User: The starting design is a 91-residue minibinder against a Knr4/Smi1-like domain-containing protein from Bacillales.

Target: MNYLEEIKNSHAETFDGVSEKEVQQAEEKLGMMFPKTYRDIVKEFGSVEVDSEEIFGLGVEGYLNVVETTLKEREVSQGKLNGYIVLQNIGMEGILIVVDEQDRVFEYQLGEFRNLLSTTAEYIKSLL

Starting binder: HEVVEVEADVDDFEDLVREILEEAGLDVEDIEVLEAIHKRLGPKIWEAFVLTDRGFVRIRGKKKGRKLFVQAVGDEEAEEKVMEAVRRILQ

A model of the two together, with the target as the first chain:
């Protein structure tokens, strides 16, 4: 898996990984599977930070926890984000970066999705 | 984006952010402060999402040991004023 090595050997800040059981528990809470490259990255690194860009994950409590933040944003969006995982909050104008079960990353803003034509790994690589 | 490293104890990150914004001469229209902590005694992290009279700015704090790393990212004028204030208060 080239993307795990690329992240590990980059300037990105990474953290303790998490177990398969922790990922399965998160998937149960979210009612969806983690897409493949996101799942691999979370298991290896917990969460990832590239400069000022924070990719949500596991092994962390609070706003960086992907389960907590995804459930909050699903409620705020009145269900429009059901079936998506929130990867990142850009913070400006309500812009979120989200991903579906097929590892397709989108920019979400005010009910609209814009396909970024990237997997999670490709999106994170673009931040490096 | 500039990161300012200081030796500081942070009891209330929102209070620190409001002090920074006052020093910057910015009027706060909206502020939300979020907190995270990595397990196994990892860094404690704060994020303040701030709407000011000069635009939006996100003010981040990361505590590692006795050091606090502060960064602002946002609209250029608000960001610049915040970072100037951070340097005046914390350095």

How does it sit?

Model: Every structure and effect on binding here is computed, not measured. The binder lays its second strand along a target loop, with backbone hydrogen bonds from its Glu35 and Ile37 to the target's Tyr63 and Glu61. Its sheet covers the target's Phe15, Tyr63 and Gly91, while its basic side chains reach the target's Glu13, Asp16, Glu49 and Glu54. This design is the first reference, and any variant that ranks better takes over that role.

User: What does the first trial, Phe49→Tyr, do?

Model: It is predicted to be severely damaging. The binder's Phe49 rests on the target's Asn89 and Gly91, but the tyrosine variant cannot be placed reliably on the target. The added hydroxyl may not fit, though there are no dependable contacts to confirm that.

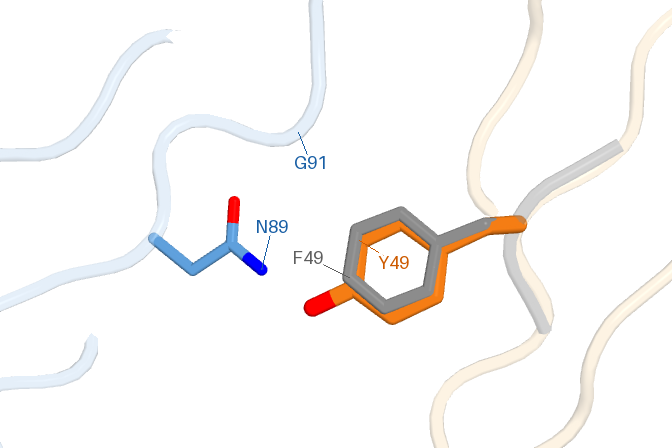
Phe49→Tyr laid onto the earlier pose, with the old side chain gray, the new one orange and the target's Asn89 and Gly91 blue. Dashes in these pictures mark polar contacts in a single prediction; some don't hold up in repeat predictions, and the text doesn't count them.

User: And Lys64→Phe?

Model: The substitution is predicted to be neutral. A salt bridge to the target's Glu13 goes and the ring finds no lasting partner, so that bridge seems dispensable.

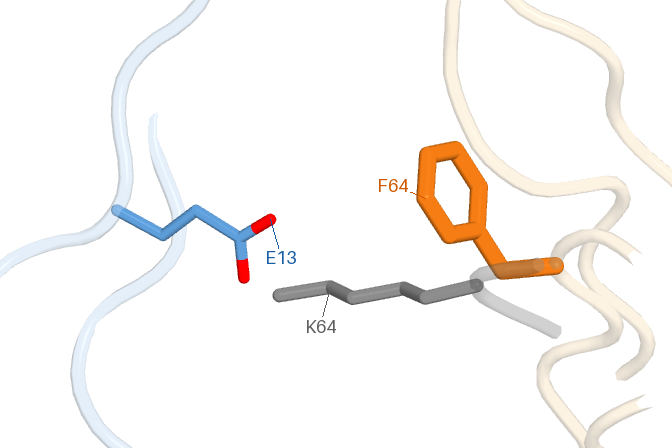
Lys64→Phe beside the target's Glu13.

User: How does Pro43→Met fare?

Model: It ranks better and becomes the reference. Proline lies against the target's Phe15, whereas methionine only grazes it. Elsewhere, binder Leu41 now meets that ring, binder Arg60 bonds to the backbone of target Ser52, and binder Lys39 trades its contacts with target Gly59 for a salt bridge to Glu61. Binder Ala36 loses contact with target Gly62. Removing proline may let the neighbouring loop settle differently.

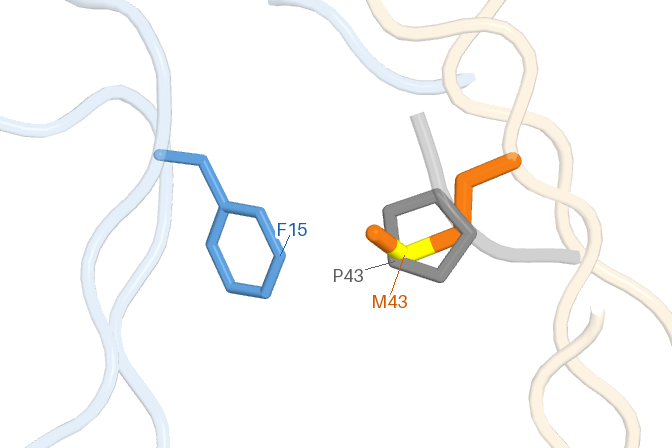
Pro43→Met beside the target's Phe15.

User: What about Ile37→Asn?

Model: It is predicted to destabilize the complex greatly. The backbone hydrogen bond to the target's Glu61 disappears, and the binder's Arg60 and Val73 no longer lean on the target's Ser52. Asparagine is a poor strand former, so it may disturb the edge that aligns the binder.

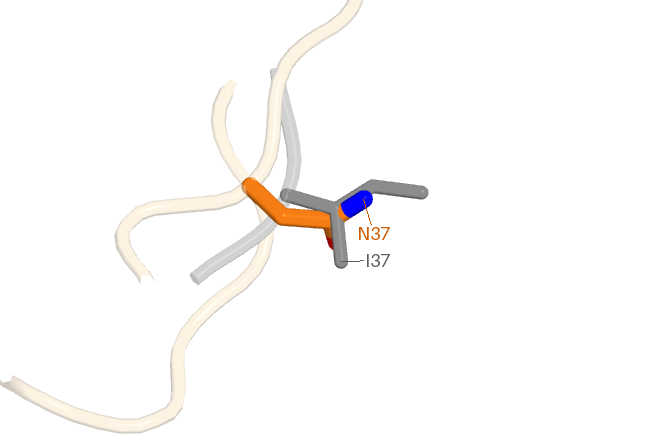
Ile37→Asn, with the old binder laid onto the new pose.

User: And Met43→Arg?

Model: This ranks far worse. A light touch on the target's Phe15 gives way to a salt bridge with its Glu13. Placing a charge beside that aromatic patch may cost more than the bridge returns.

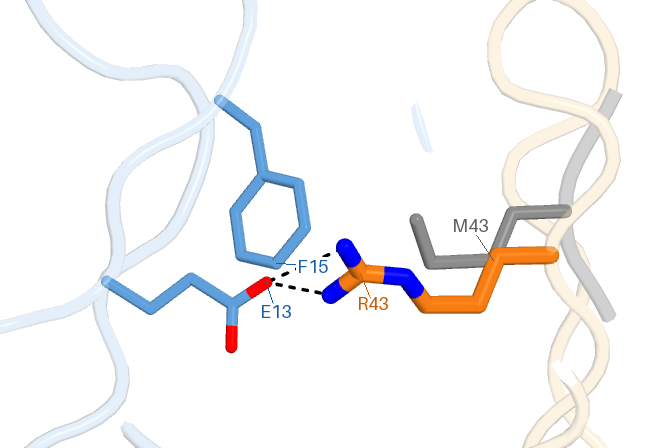
Met43→Arg with the target's Glu13 and Phe15.

User: What happens with Ile45→Phe?

Model: It is predicted to be strongly beneficial and is carried forward. On the binder's third strand, isoleucine only brushes the target's Glu54, Tyr63 and Leu64, while phenylalanine nestles against its Phe15, Tyr63 and Leu64. Binder Ala36 also regains target Gly62. The larger ring appears to fill a hydrophobic hollow, outweighing the hydrogen bonds lost from binder Glu47 and Arg60 to target Tyr63 and Ser52.

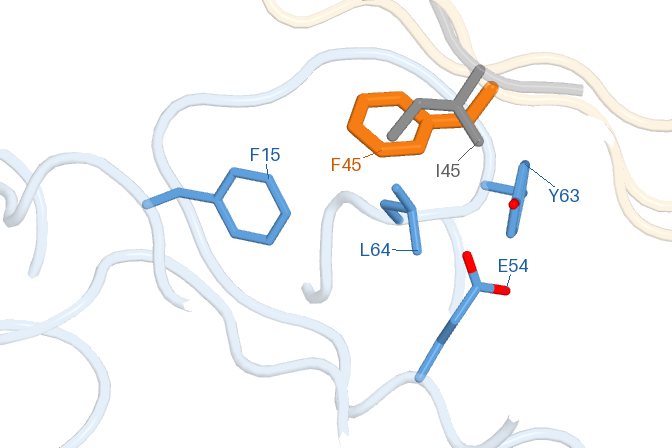
Ile45→Phe among the target's Phe15, Glu54, Tyr63 and Leu64.

User: And Phe49→Asn?

Model: It is predicted to be tolerated. Packing on the target's Gly91 is lost, but binder Arg58 moves from the backbone of target Ser52 to that of Asn89 and Ile90. Binder Arg60 gives up its bridge to target Glu49 and swaps packing on Ser52 for a backbone bond. The ring thus seems replaceable, which suggests that tyrosine's problem is extra bulk. The reference keeps Phe49.

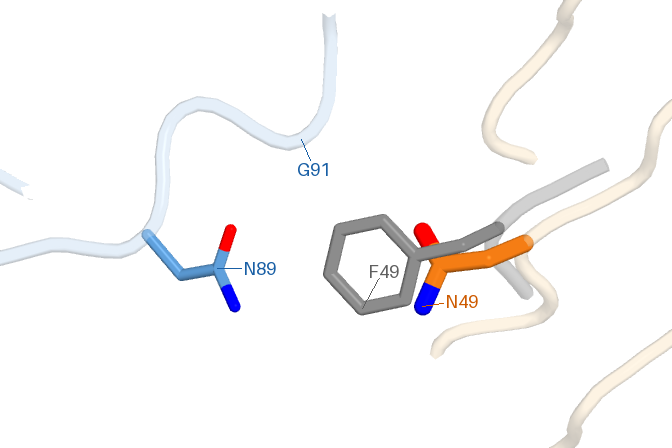
Phe49→Asn beside the target's Asn89 and Gly91.

User: What does His1→Asn do?

Model: The ranking hardly moves. The binder's first residue only skims the target's Ser52, and asparagine makes no consistent contact, so there seems little to lose.

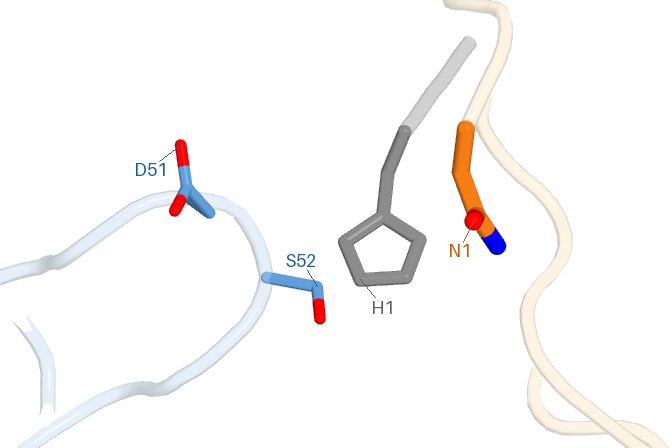
His1→Asn near the target's Asp51 and Ser52.

User: How about Glu47→Val?

Model: It is predicted to be advantageous and joins the reference. Both side chains lie against the target's Tyr63, but glutamate also puts a negative charge near its Glu54. Valine suits a strand and presumably relieves that repulsion. Binder Arg58 gains a salt bridge to target Glu53 and a bond to the Ile90 backbone, while binder Arg60 bonds to the backbone of target Asp51.

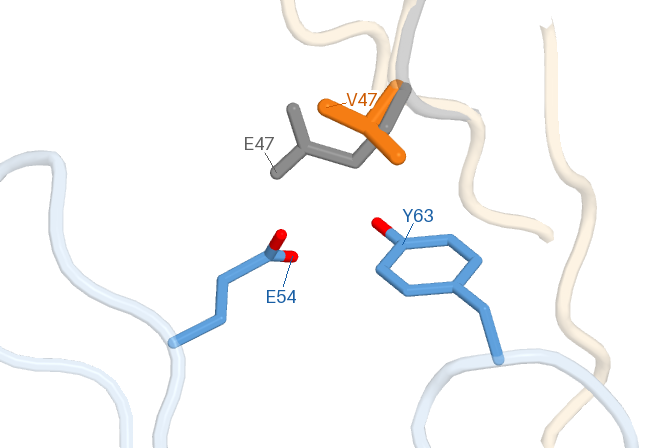
Glu47→Val with the target's Glu54 and Tyr63.

User: And Arg40→Met?

Model: The predicted effect is neutral. This loop position exchanges a salt bridge with the target's Asp16 for a faint touch, suggesting that the pairing adds little.

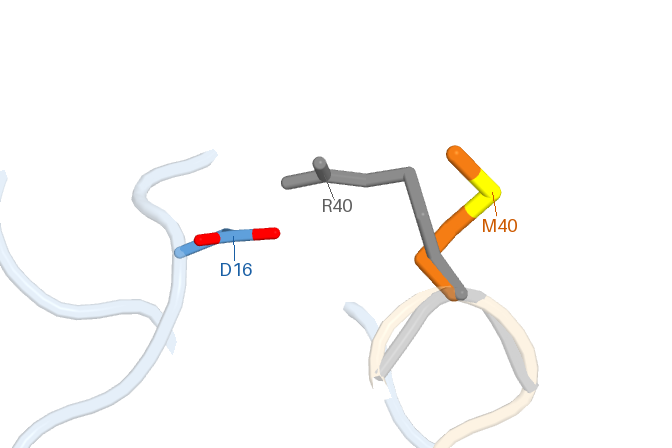
Arg40→Met beside the target's Asp16.

User: What comes of Arg58→Tyr?

Model: It is predicted to be deleterious. From the binder's fourth strand, arginine hydrogen-bonds to the target's Ser52 and Ile90 and pairs with its Glu53. Tyrosine merely rests on the target's Gly91, apparently a poor exchange for that polar network.

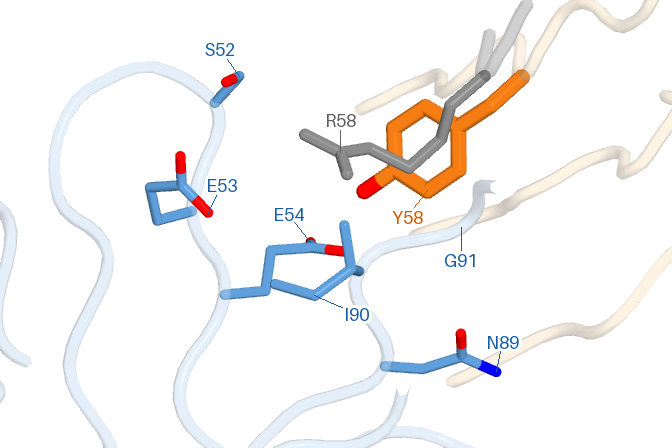
Arg58→Tyr among the target's Ser52, Glu53, Ile90 and Gly91.

User: And Asp75→Glu?

Model: It ranks about level with the reference. Either acid in this binder loop makes only glancing contact with the target's Met92.

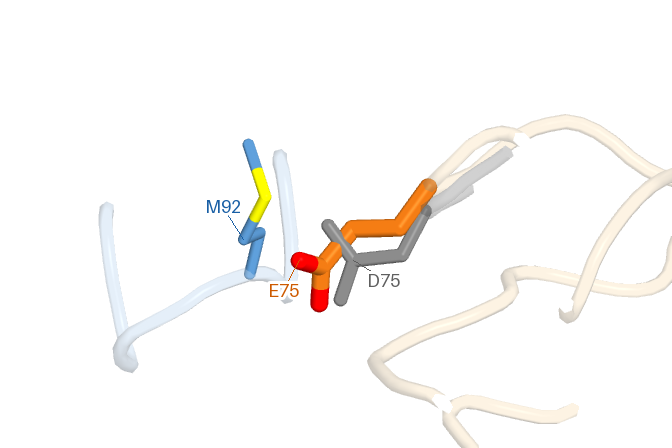
Asp75→Glu near the target's Met92.

User: How does Lys62→Tyr compare?

Model: It ranks worse. Lysine on the fourth strand bridges the target's Glu13 and Glu49, and tyrosine holds neither. A positive charge probably suits the space between those acids.

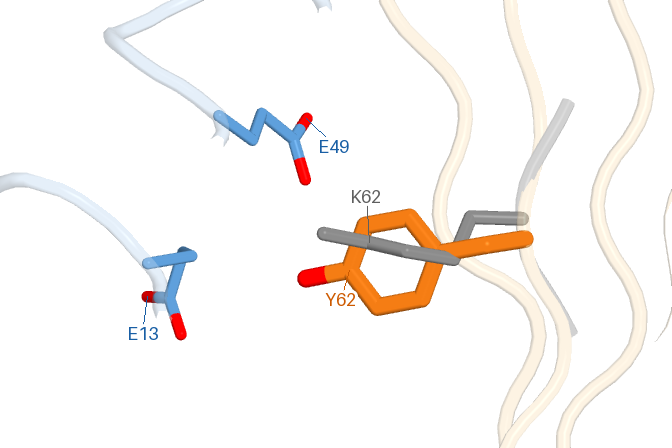
Lys62→Tyr with the target's Glu13 and Glu49.

User: What about Lys39→Arg?

Model: The swap is predicted to be neutral. Both loop residues lie along the target's Glu61 and form a salt bridge with it, so either base seems to serve.

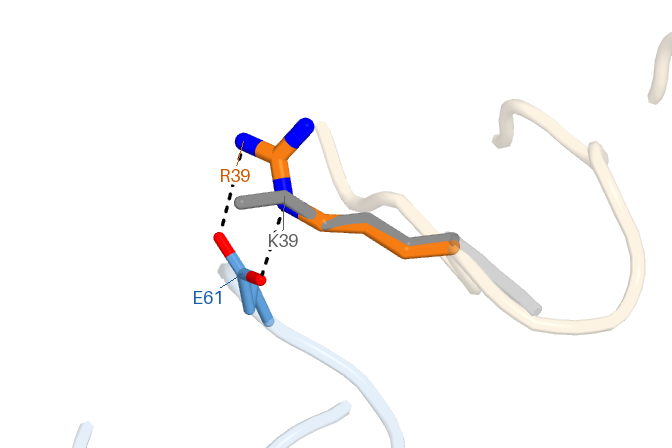
Lys39→Arg beside the target's Glu61.

User: And Ile37→His?

Model: Histidine is predicted to be tolerated. The backbone bond to the target's Glu61 survives, although binder Leu41 slips off target Asp16. Set beside the asparagine trial, this suggests that preserving the backbone pairing matters more than having isoleucine.

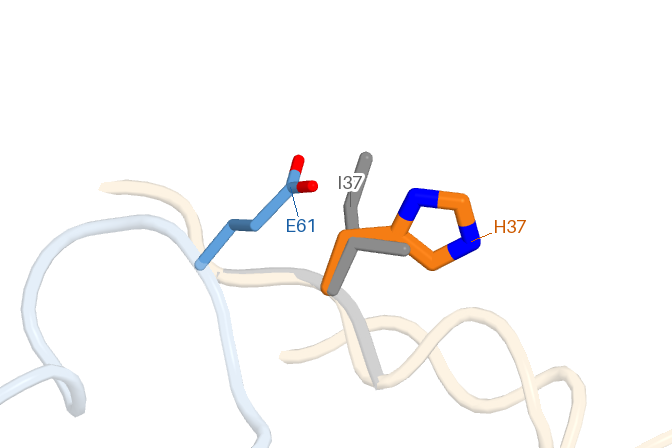
Ile37→His beside the target's Glu61.

User: What does Val73→Ala do?

Model: It ranks about the same. Both fifth-strand residues scarcely reach the target's Ser52, and new contacts between binder His1 and target Asp51 bring no evident gain.

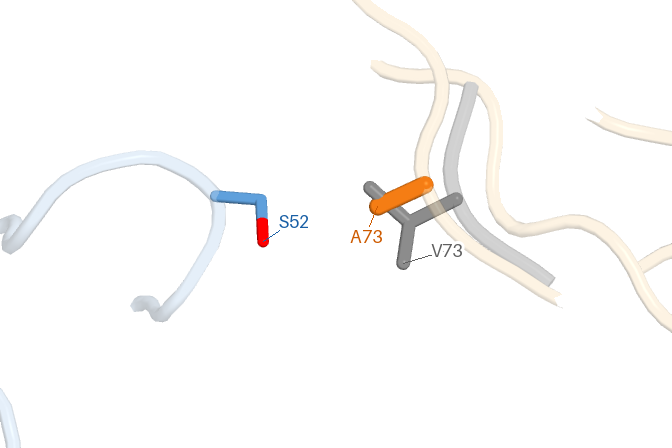
Val73→Ala near the target's Ser52.

User: And Glu35→Asn?

Model: This is predicted to be neutral. The hydrogen bond to the target's Tyr63 runs through the backbone, and asparagine keeps it.

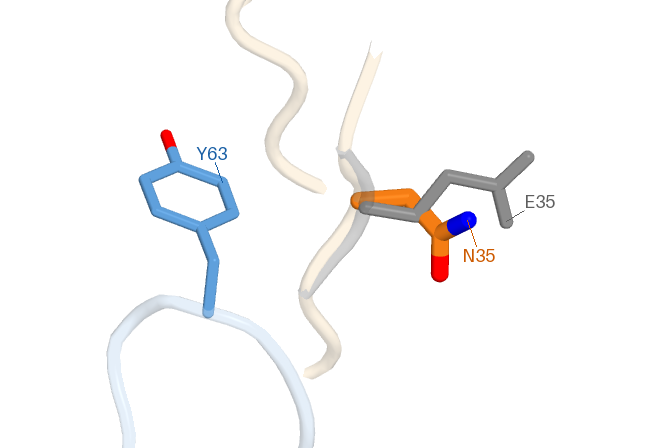
Glu35→Asn beside the target's Tyr63.

User: Which design ranks best overall?

Model: The one carrying Pro43→Met + Ile45→Phe + Glu47→Val. It ranks far better than the start, and its interface is predicted with confidence.

Final binder: HEVVEVEADVDDFEDLVREILEEAGLDVEDIEVLEAIHKRLGMKFWVAFVLTDRGFVRIRGKKKGRKLFVQAVGDEEAEEKVMEAVRRILQ

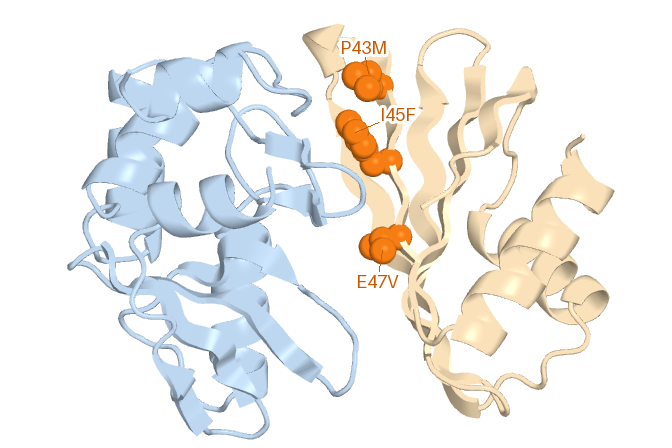
The final complex, with the target pale blue, the binder pale orange and the side chains of Pro43→Met + Ile45→Phe + Glu47→Val as orange spheres.

User: What does this target want from a binder?

Model: The predictions favor a hydrophobic centre flanked by positive charge. Over the target's Phe15, Tyr63 and Leu64, they prefer phenylalanine at binder position 45, methionine at 43 and an uncharged valine at 47. They also favor an intact strand edge, with the backbone at binder positions 35 and 37 bonded to the target's Tyr63 and Glu61.

Facing the target's acids, binder Arg58 and Lys62 each outrank tyrosine. Binder Arg60 joins that network, though no trial tests it. Binder positions 1, 35, 39, 40, 64, 73 and 75 accept the substitutions tried.

On the binder, the predictions argue against an acid at 47, proline or especially arginine at 43, asparagine at 37 and tyrosine at 49.